User: What does it take to grip a helical surface where greasy and aromatic side chains lie among charged ones?

Expert: A binder has to cover the nonpolar patches while leaving nearby charges with either water or a partner. That is the problem posed by this retrotransposon gag domain-containing protein from unclassified Candidatus Bathyarchaeota. All structures and outcomes here are computed, not measured, and may be mistaken.

User: The target sequence is: MWKARTMPKTGEEVKRFFDCLLERRFSEAERLLENIRRGRLGGEEFKAGYLKALEGMLLSSRSGDERDFLNRASLTPQNLKRYGREFRRIMKMGVKPPFDQGFLSAWMDLISHRLGSQGSPKR

The starting minibinder, 67 residues long, is: MTREEVEKLVREQAKKQGVTDEEIIKKVAEDVYNFAKRYGLDINDEDIQFMLVTMAFGGLKYLINLQ

Structure prediction before any mutation:
Amino acid sequence: MWKARTMPKTGEEVKRFFDCLLERRFSEAERLLENIRRGRLGGEEFKAGYLKALEGMLLSSRSGDERDFLNRASLTPQNLKRYGREFRRIMKMGVKPPFDQGFLSAWMDLISHRLGSQGSPKR
Amino acid sequence: MTREEVEKLVREQAKKQGVTDEEIIKKVAEDVYNFAKRYGLDINDEDIQFMLVTMAFGGLKYLINLQ
């Protein structure tokens, strides 16, 4: 049921943010995050939850932790699909605070981004 | 998973981020535990742990102004 306003710039900026995290371009990721923060993204509580997830992703990735979630071996396509099913189950659990919806949506968007970027090998 | 085990995970991440404020660490651990319990998330799963810790530290910059 979540449906952001049709804001192509915000959606594009989020996808770029994920790309910057994967490429470890953290200064650009931070700039994109600021643009997303100033943009429209659902209601205020939804946006707060969504941004909390993105901010955490950036802070964690920037720390150089070997457990960087974007490069973990456990984030196989199989596990990404499993986590997607888990989050879909949670989204069906009935009414949730908009903050929680925003937080979960950001993780679902990351999972979708990772799965979309794993396309078949060329040739 | 227990509240104490969640607090241990949060403390480990807090050390990596340079956060030493005990009140903030306990509040963050409380938020992580309650979120996991509310949604039945398996906190023994390392990827779920990481996602929850990400939630915990996504707002720290605004709460403590990074000392």
């Amino acid at each position: 049921m979540w449906k952001a306003r049709t804001m192509p710039k915000t959606g594009e900026e989020v996808k770029r943010f994920f790309d910057c995290l994967l490429e470890r371009r953290f200064s650009e990721a931070e700039r994109l995050l600021e643009n997303i923060r100033r943009g429209r993204l659902g209601g205020e509580e939804f946006k707060a939850g969504y941004l909390k997830a993105l901010e955490g992703m950036l802070l964690s990735s920037r720390s150089g932790d070997e457990r960087d979630f974007l490069n973990r071996a456990s984030l196989t396509p199989q596990n990404l699909k499993r986590y997607g099913r888990e989050f879909r189950r949670i989204m069906k659990m009935g009414v949730k605070p908009p903050f929680d919806q925003g937080f979960l949506s950001a993780w679902m968007d990351l999972i979708s981004h990772r799965l979309g970027s794993q396309g078949s090998p060329k040739r | 998973m227990t509240r104490e085990e969640v607090e241990k995970l949060v403390r480990e991440q807090a050390k990596k981020q340079g956060v030493t404020d005990e009140e903030i660490i306990k509040k963050v651990a409380e938020d992580v535990y309650n979120f996991a319990k509310r949604y039945g998330l398996d906190i023994n799963d390392e990827d779920i742990q990481f996602m929850l810790v990400t939630m915990a530290f996504g707002g720290l910059k605004y709460l403590i102004n990074l000392q």

The first trial puts histidine in place of Lys16 and threonine in place of Phe50. What happens?

Expert: Binder Lys16 forms a salt bridge with target Asp65, while Phe50 rests against the target's Ser60, Asp68, Phe69 and Trp107. The variant ranks about level with the start, which remains the incumbent, the best design so far. His16 hydrogen-bonds to Asp65, and Thr50 reaches only Asp68 and Phe69. The pose shifts, and new contacts from binder Met51 and Met55 may compensate.

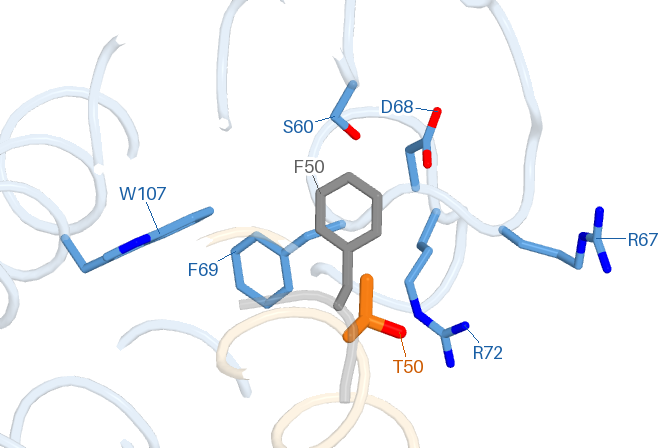
Threonine in place of Phe50 near target Asp68, Phe69 and Trp107, with the old side chain gray, the new one orange and target residues blue. Here and below, any dashes link polar atoms that lie close in one sampled model; the discussion ignores those that don't recur across predictions.

User: What about tyrosine in place of Phe50, alone?

Expert: This adds a hydroxyl to that same ring, in the binder's third helix. Predicted affinity is essentially unchanged, so the incumbent stays. Tyr50 meets target Phe69 and Arg72, apparently an even trade in this pose.

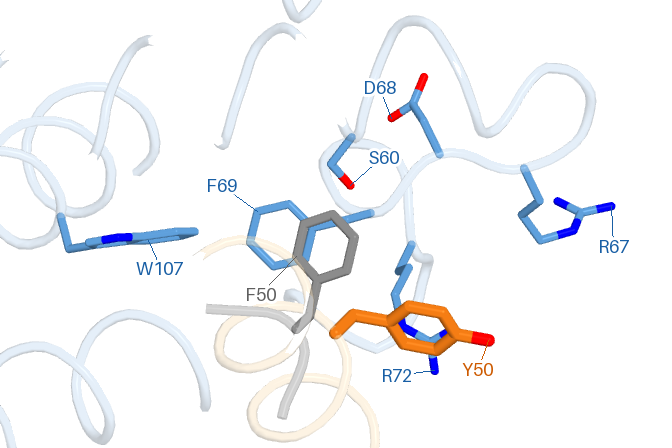
Tyrosine in place of Phe50, with target Phe69, Arg72 and Trp107.

User: And glutamate in place of Arg38, with serine in place of Asp47?

Expert: Binder Arg38 pairs with target Asp100, while Asp47 pairs with target Arg72 and hydrogen-bonds to Tyr83. The variant ranks worse and is dropped. No reliable pose emerges. Giving up both charge pairs is a plausible cause, though neither change is isolated.

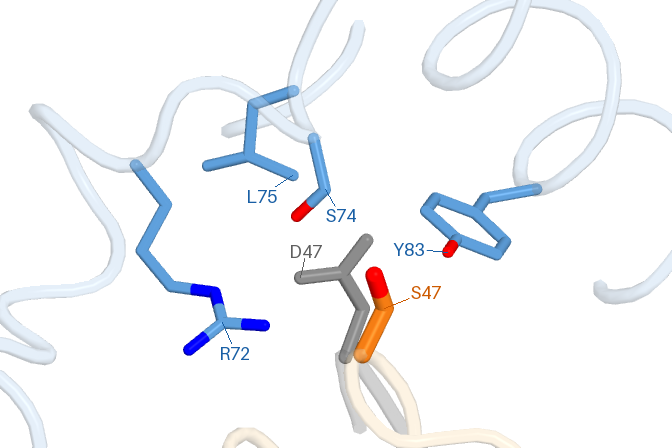
Serine in place of Asp47, overlaid on the earlier pose near target Arg72 and Tyr83.

User: How does serine in place of Thr54 fare?

Expert: Binder Thr54 nestles against the target's Gly56, Met57 and Trp107. The ranking hardly moves, and threonine stays. Ser54 hydrogen-bonds to target Ser60, which perhaps offsets losing the methyl group's contacts.

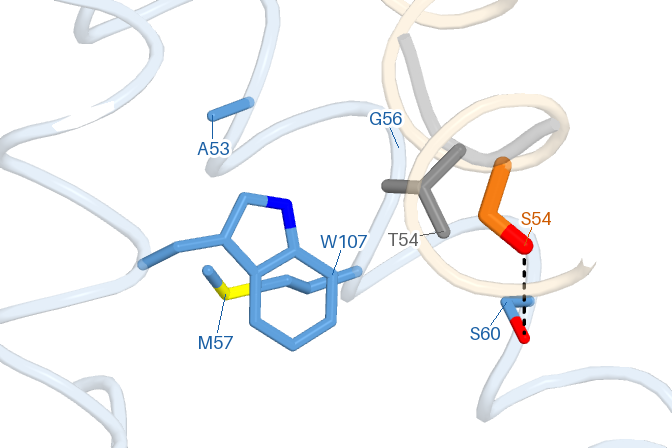
Serine in place of Thr54, with target Gly56, Met57, Ser60 and Trp107.

User: What does phenylalanine in place of Tyr39 do?

Expert: Tyr39, in the binder's second helix, lies against target Ile90, Met93, Lys96 and Asp100, hydrogen-bonding to Asp100 and, through backbone, to Arg89. The variant is predicted to bind more weakly and is set aside. Only a hydroxyl is removed, but without a trustworthy pose the contacts cannot explain the result.

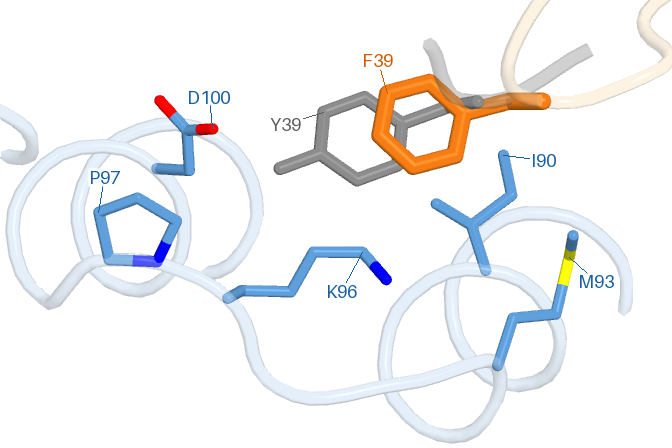
Phenylalanine in place of Tyr39, with target Ile90, Met93, Lys96 and Asp100.

User: Suppose we put leucine in place of Tyr39 and glutamate in place of Tyr62?

Expert: Besides those contacts of Tyr39, this affects binder Tyr62, which leans on target Glu55. The pair ranks better and becomes the incumbent. Leu39 still touches target Ile90, Lys96 and Asp100, so the tyrosine's hydrogen bonds appear dispensable here. Glu62 forms a salt bridge with target Lys52. Either the compact hydrophobic side chain or the new charge pair could be responsible.

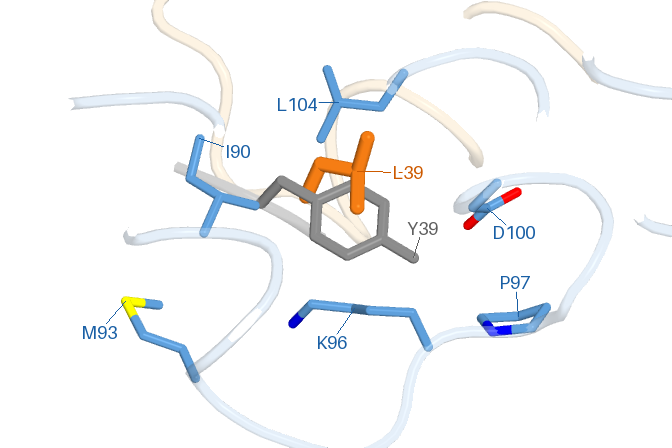
Leucine in place of Tyr39, with target Ile90, Lys96 and Asp100.

User: From there, what about leucine in place of Arg38 and glutamate in place of Leu39?

Expert: Binder Arg38 pairs with target Asp100, and Leu39 touches that aspartate, Ile90 and Lys96. Predicted affinity is far lower, and both changes are discarded. The complex has no dependable pose. Removing Asp100's partner while placing another acid beside it probably creates repulsion.

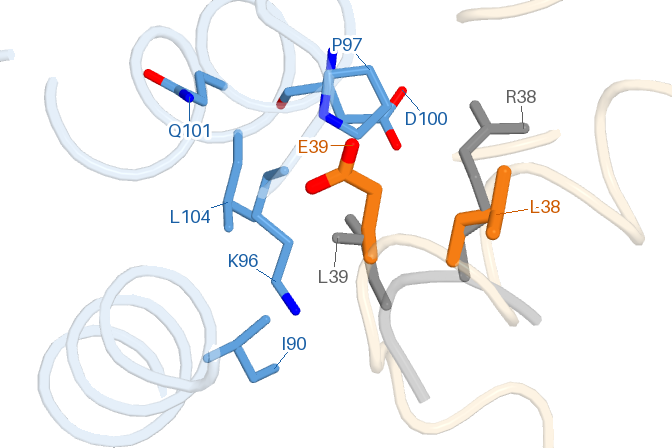
Glutamate in place of Leu39 and leucine in place of Arg38, overlaid on the earlier pose near target Ile90, Lys96 and Asp100.

User: How does tyrosine in place of Phe50 do in this incumbent?

Expert: Here binder Phe50 touches target Asp68, Phe69 and Arg72. The variant ranks lower, so phenylalanine remains. Tyr50 keeps Phe69 and hydrogen-bonds to target Arg67, but leaves Asp68 and Arg72. Since the same change was neutral earlier, its cost seems to depend on the surrounding pose.

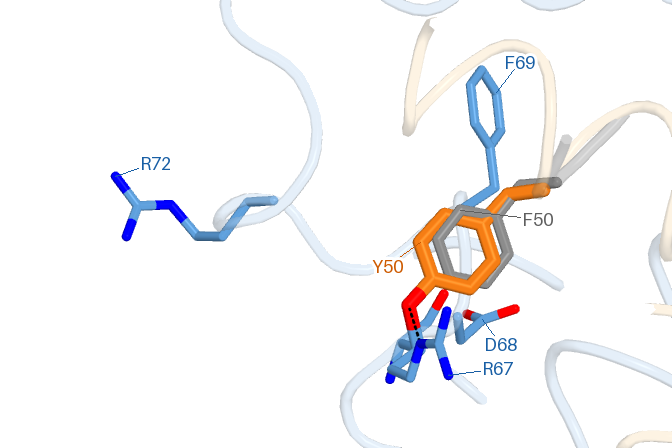
Tyrosine in place of Phe50, with target Arg67, Asp68, Phe69 and Arg72.

User: And tyrosine in place of Phe57?

Expert: Binder Phe57, in the third helix, lies against target Leu59 and Ser60. This variant is expected to be a much stronger binder and takes over as incumbent. Tyr57 keeps those contacts and adds hydrogen bonds to target Ser63 and Asp65. The ring likely holds its hydroxyl just where polar partners are available. Elsewhere, binder Asp47 lets go of target Arg72 and pairs with Arg82.

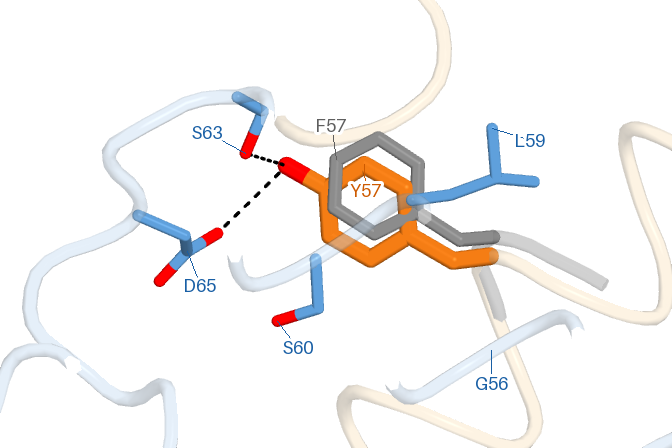
Tyrosine in place of Phe57, with target Leu59, Ser60, Ser63 and Asp65.

User: What follows from aspartate in place of Gly58?

Expert: Binder Gly58 only grazes target Lys52 and Gly56. The change ranks far worse and is not kept. Asp58 forms a salt bridge with Lys52 but also sits near the negative charge of target Glu55, and some binder contacts elsewhere disappear. Repulsion and crowding may outweigh the new pair.

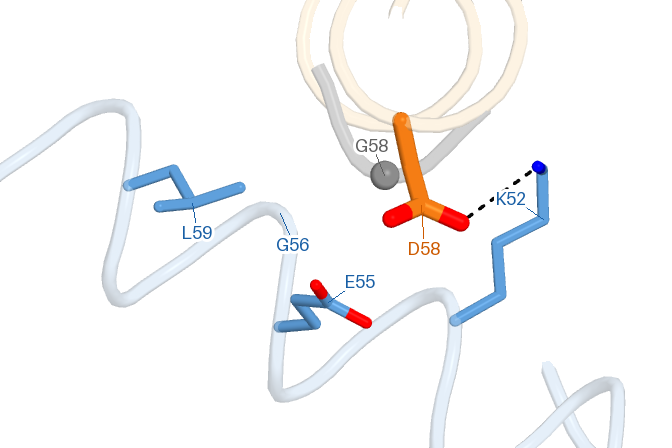
Aspartate in place of Gly58, with target Lys52, Glu55 and Gly56.

User: What about glutamine in place of Lys16 and tyrosine in place of Asp47?

Expert: Binder Lys16 pairs with target Asp65, while Asp47, in a loop, pairs with target Arg82 and touches Tyr83. The incumbent holds, as the variant is predicted to bind more weakly. Gln16 scarcely reaches Asp65, whereas Tyr47 spreads over the target's Leu75, Tyr83, Phe87, Trp107 and Ile111. That nonpolar contact apparently fails to repay the lost salt bridges, although the changes cannot be judged separately.

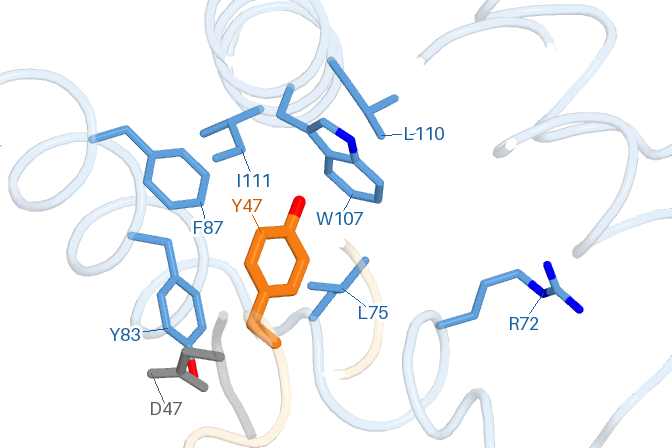
Tyrosine in place of Asp47, with target Leu75, Tyr83, Phe87, Trp107 and Ile111.

User: And tyrosine in place of Phe50, now that Tyr57 is present?

Expert: Binder Phe50 now sits among the target's Phe69, Tyr83, Phe87 and Trp107. The variant ranks far lower and is rejected. Tyr50 touches only Phe69 and Arg72, and binder Asp47 switches from target Arg82 back to Arg72. The hydroxyl probably suits this aromatic cluster poorly, and a ring so well seated has more to lose than in earlier poses.

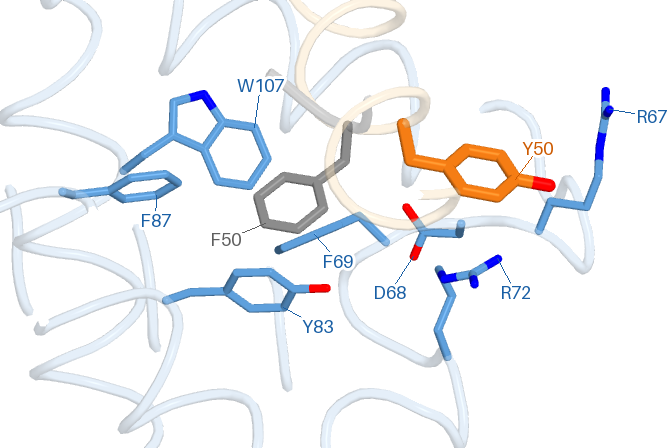
Tyrosine in place of Phe50, with target Phe69, Arg72, Tyr83, Phe87 and Trp107.

User: What happens with leucine in place of Gly58 and tyrosine in place of Gly59?

Expert: Both binder glycines brush target Lys52, and Gly58 also skims target Gly56. A much weaker binder is expected, so the glycines stay. No convincing pose is found. Together with the aspartate result, this suggests little room at position 58, though Tyr59 may share the blame.

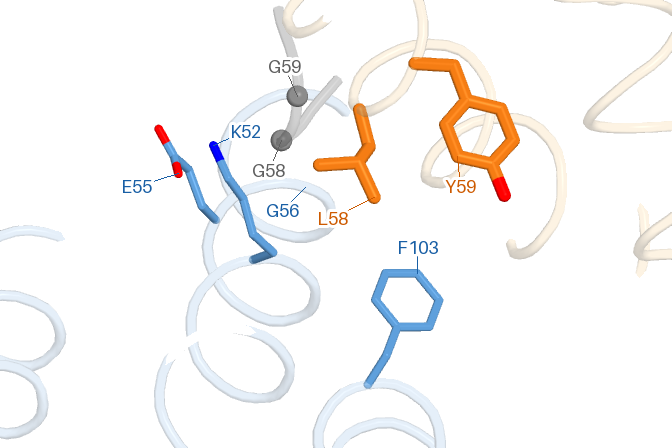
Leucine in place of Gly58 and tyrosine in place of Gly59, with target Lys52, Glu55 and Gly56.

User: How about arginine in place of Glu12?

Expert: Glu12, in the binder's first helix, makes only glancing contact with target Arg67. Predicted affinity is lower, and the incumbent stands. Arg12 finds no lasting partner on the target. Reversing the charge near Arg67 plausibly turns attraction into repulsion.

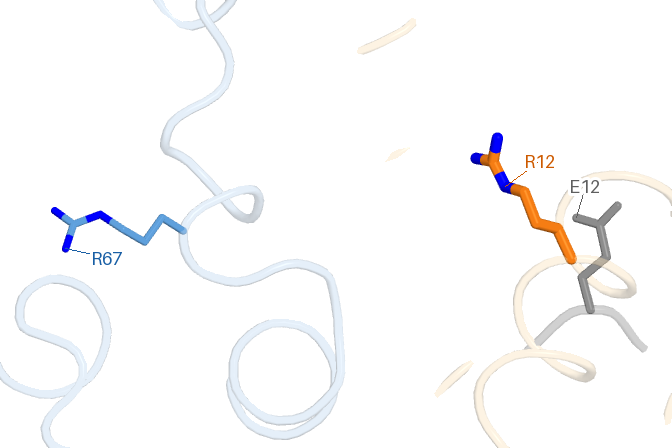
Arginine in place of Glu12, with target Arg67.

User: And leucine in place of Ile48?

Expert: Ile48, in the binder's loop before the third helix, touches target Glu86. The variant is predicted to bind more tightly and is the new incumbent. Leu48 reaches target Tyr83 as well as Glu86, and binder Asp47 regains its hydrogen bond to Tyr83. Binder Asp45 also no longer lies close to the like charge of Glu86. Moving the side chain's branch one carbon outward may let the loop settle better.

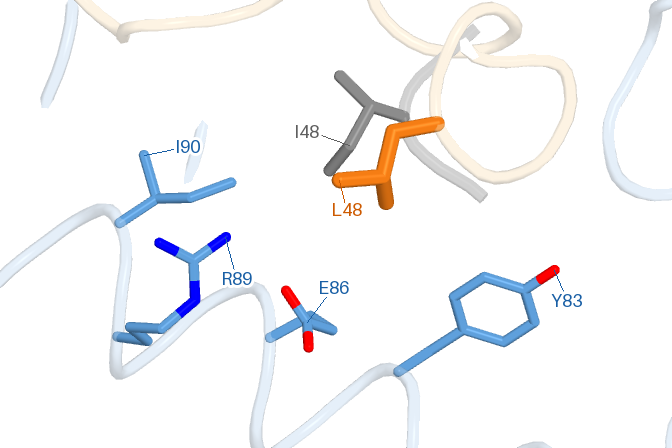
Leucine in place of Ile48, with target Tyr83 and Glu86.

User: What about glutamate in place of Thr54 with serine in place of Tyr57?

Expert: Binder Thr54 touches the target's Ala53, Gly56, Met57, Phe103 and Trp107. Binder Tyr57 covers target Leu59 and Ser60 and hydrogen-bonds to Ser63 and Asp65. The pair ranks far worse and goes no further. Glu54 hydrogen-bonds to the backbone of target Met57 but brings a charge into largely nonpolar surroundings. Ser57 is too short to reproduce the tyrosine's contacts. Both changes could contribute.

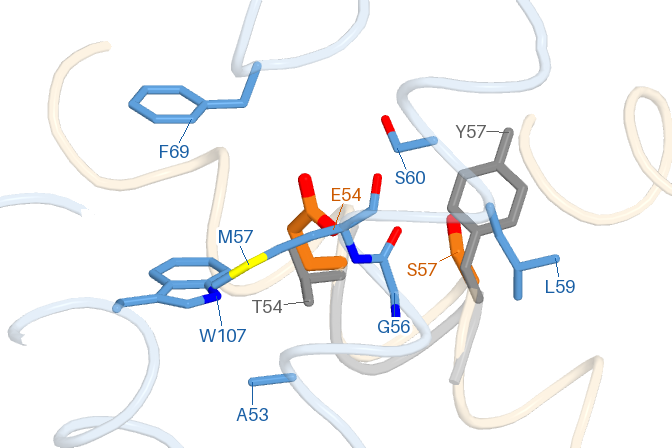
Glutamate in place of Thr54 and serine in place of Tyr57, with target Met57, Leu59, Ser60 and Trp107.

User: And valine in place of Leu41 with alanine in place of Leu48?

Expert: Binder Leu41 hardly reaches target Ile90, while Leu48 rests on target Tyr83 and Glu86. The variant ranks lower, so both leucines remain. Val41 does contact Ile90, but Ala48 holds no steady contact, and binder Asp47 loses its hydrogen bond to Tyr83. Shortening position 48 is a likely cause, though it is not tested alone.

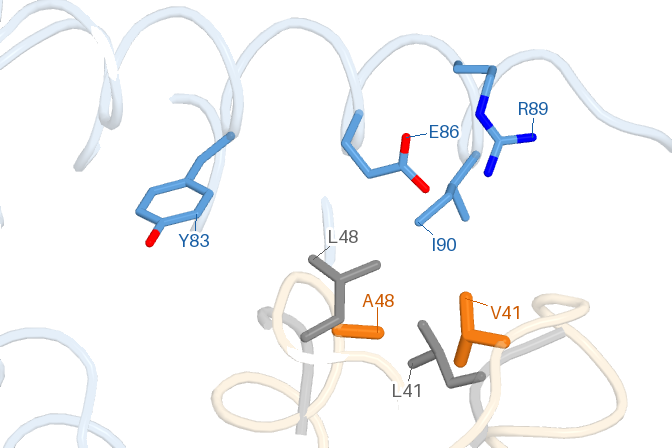
Alanine in place of Leu48 and valine in place of Leu41, with target Tyr83, Glu86 and Ile90.

User: Which design is best overall?

Expert: The one carrying Leu39, Leu48, Tyr57 and Glu62. It ranks far better than the start, and its interface is predicted with confidence.

Its sequence is: MTREEVEKLVREQAKKQGVTDEEIIKKVAEDVYNFAKRLGLDINDEDLQFMLVTMAYGGLKELINLQ

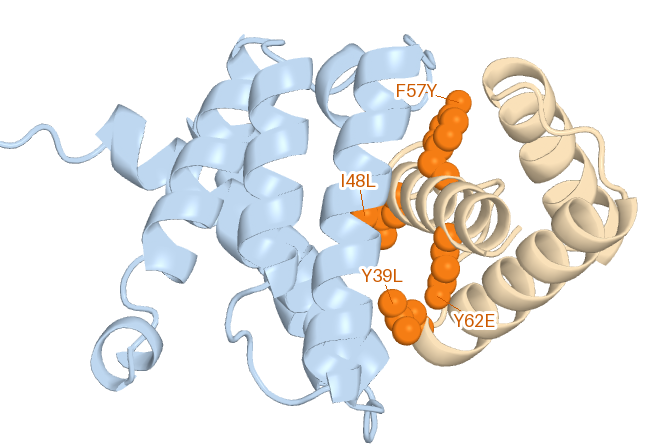
The whole final complex, with the target pale blue, the binder pale orange and side chains that differ from the start as orange spheres.

User: So what does this target want from a binder?

Expert: The predictions favor a largely nonpolar center. The binder's Phe50, Met51, Thr54 and Met55 cover the patch around target Phe69, Phe87, Phe103 and Trp107, flanked by binder Phe35 and Leu39. Position 54 does well with a small, uncharged side chain, and position 48 prefers leucine to isoleucine beside target Tyr83. The clearest single gain is tyrosine at binder position 57, whose hydroxyl reaches target Ser63 and Asp65.

Around that center, the favored design matches charges: binder Glu12 with target Arg67, Lys16 with Asp65, Arg38 with Asp100, Asp47 with Arg82, and Glu62 with Lys52. Most of these are tested only alongside other changes, so their individual worth is uncertain.

The predictions argue against a hydroxyl on ring 50 once it sits in the aromatic cluster, against enlarging the binder's glycine at 58, and against placing like charges near target Glu55, Arg67 or Asp100.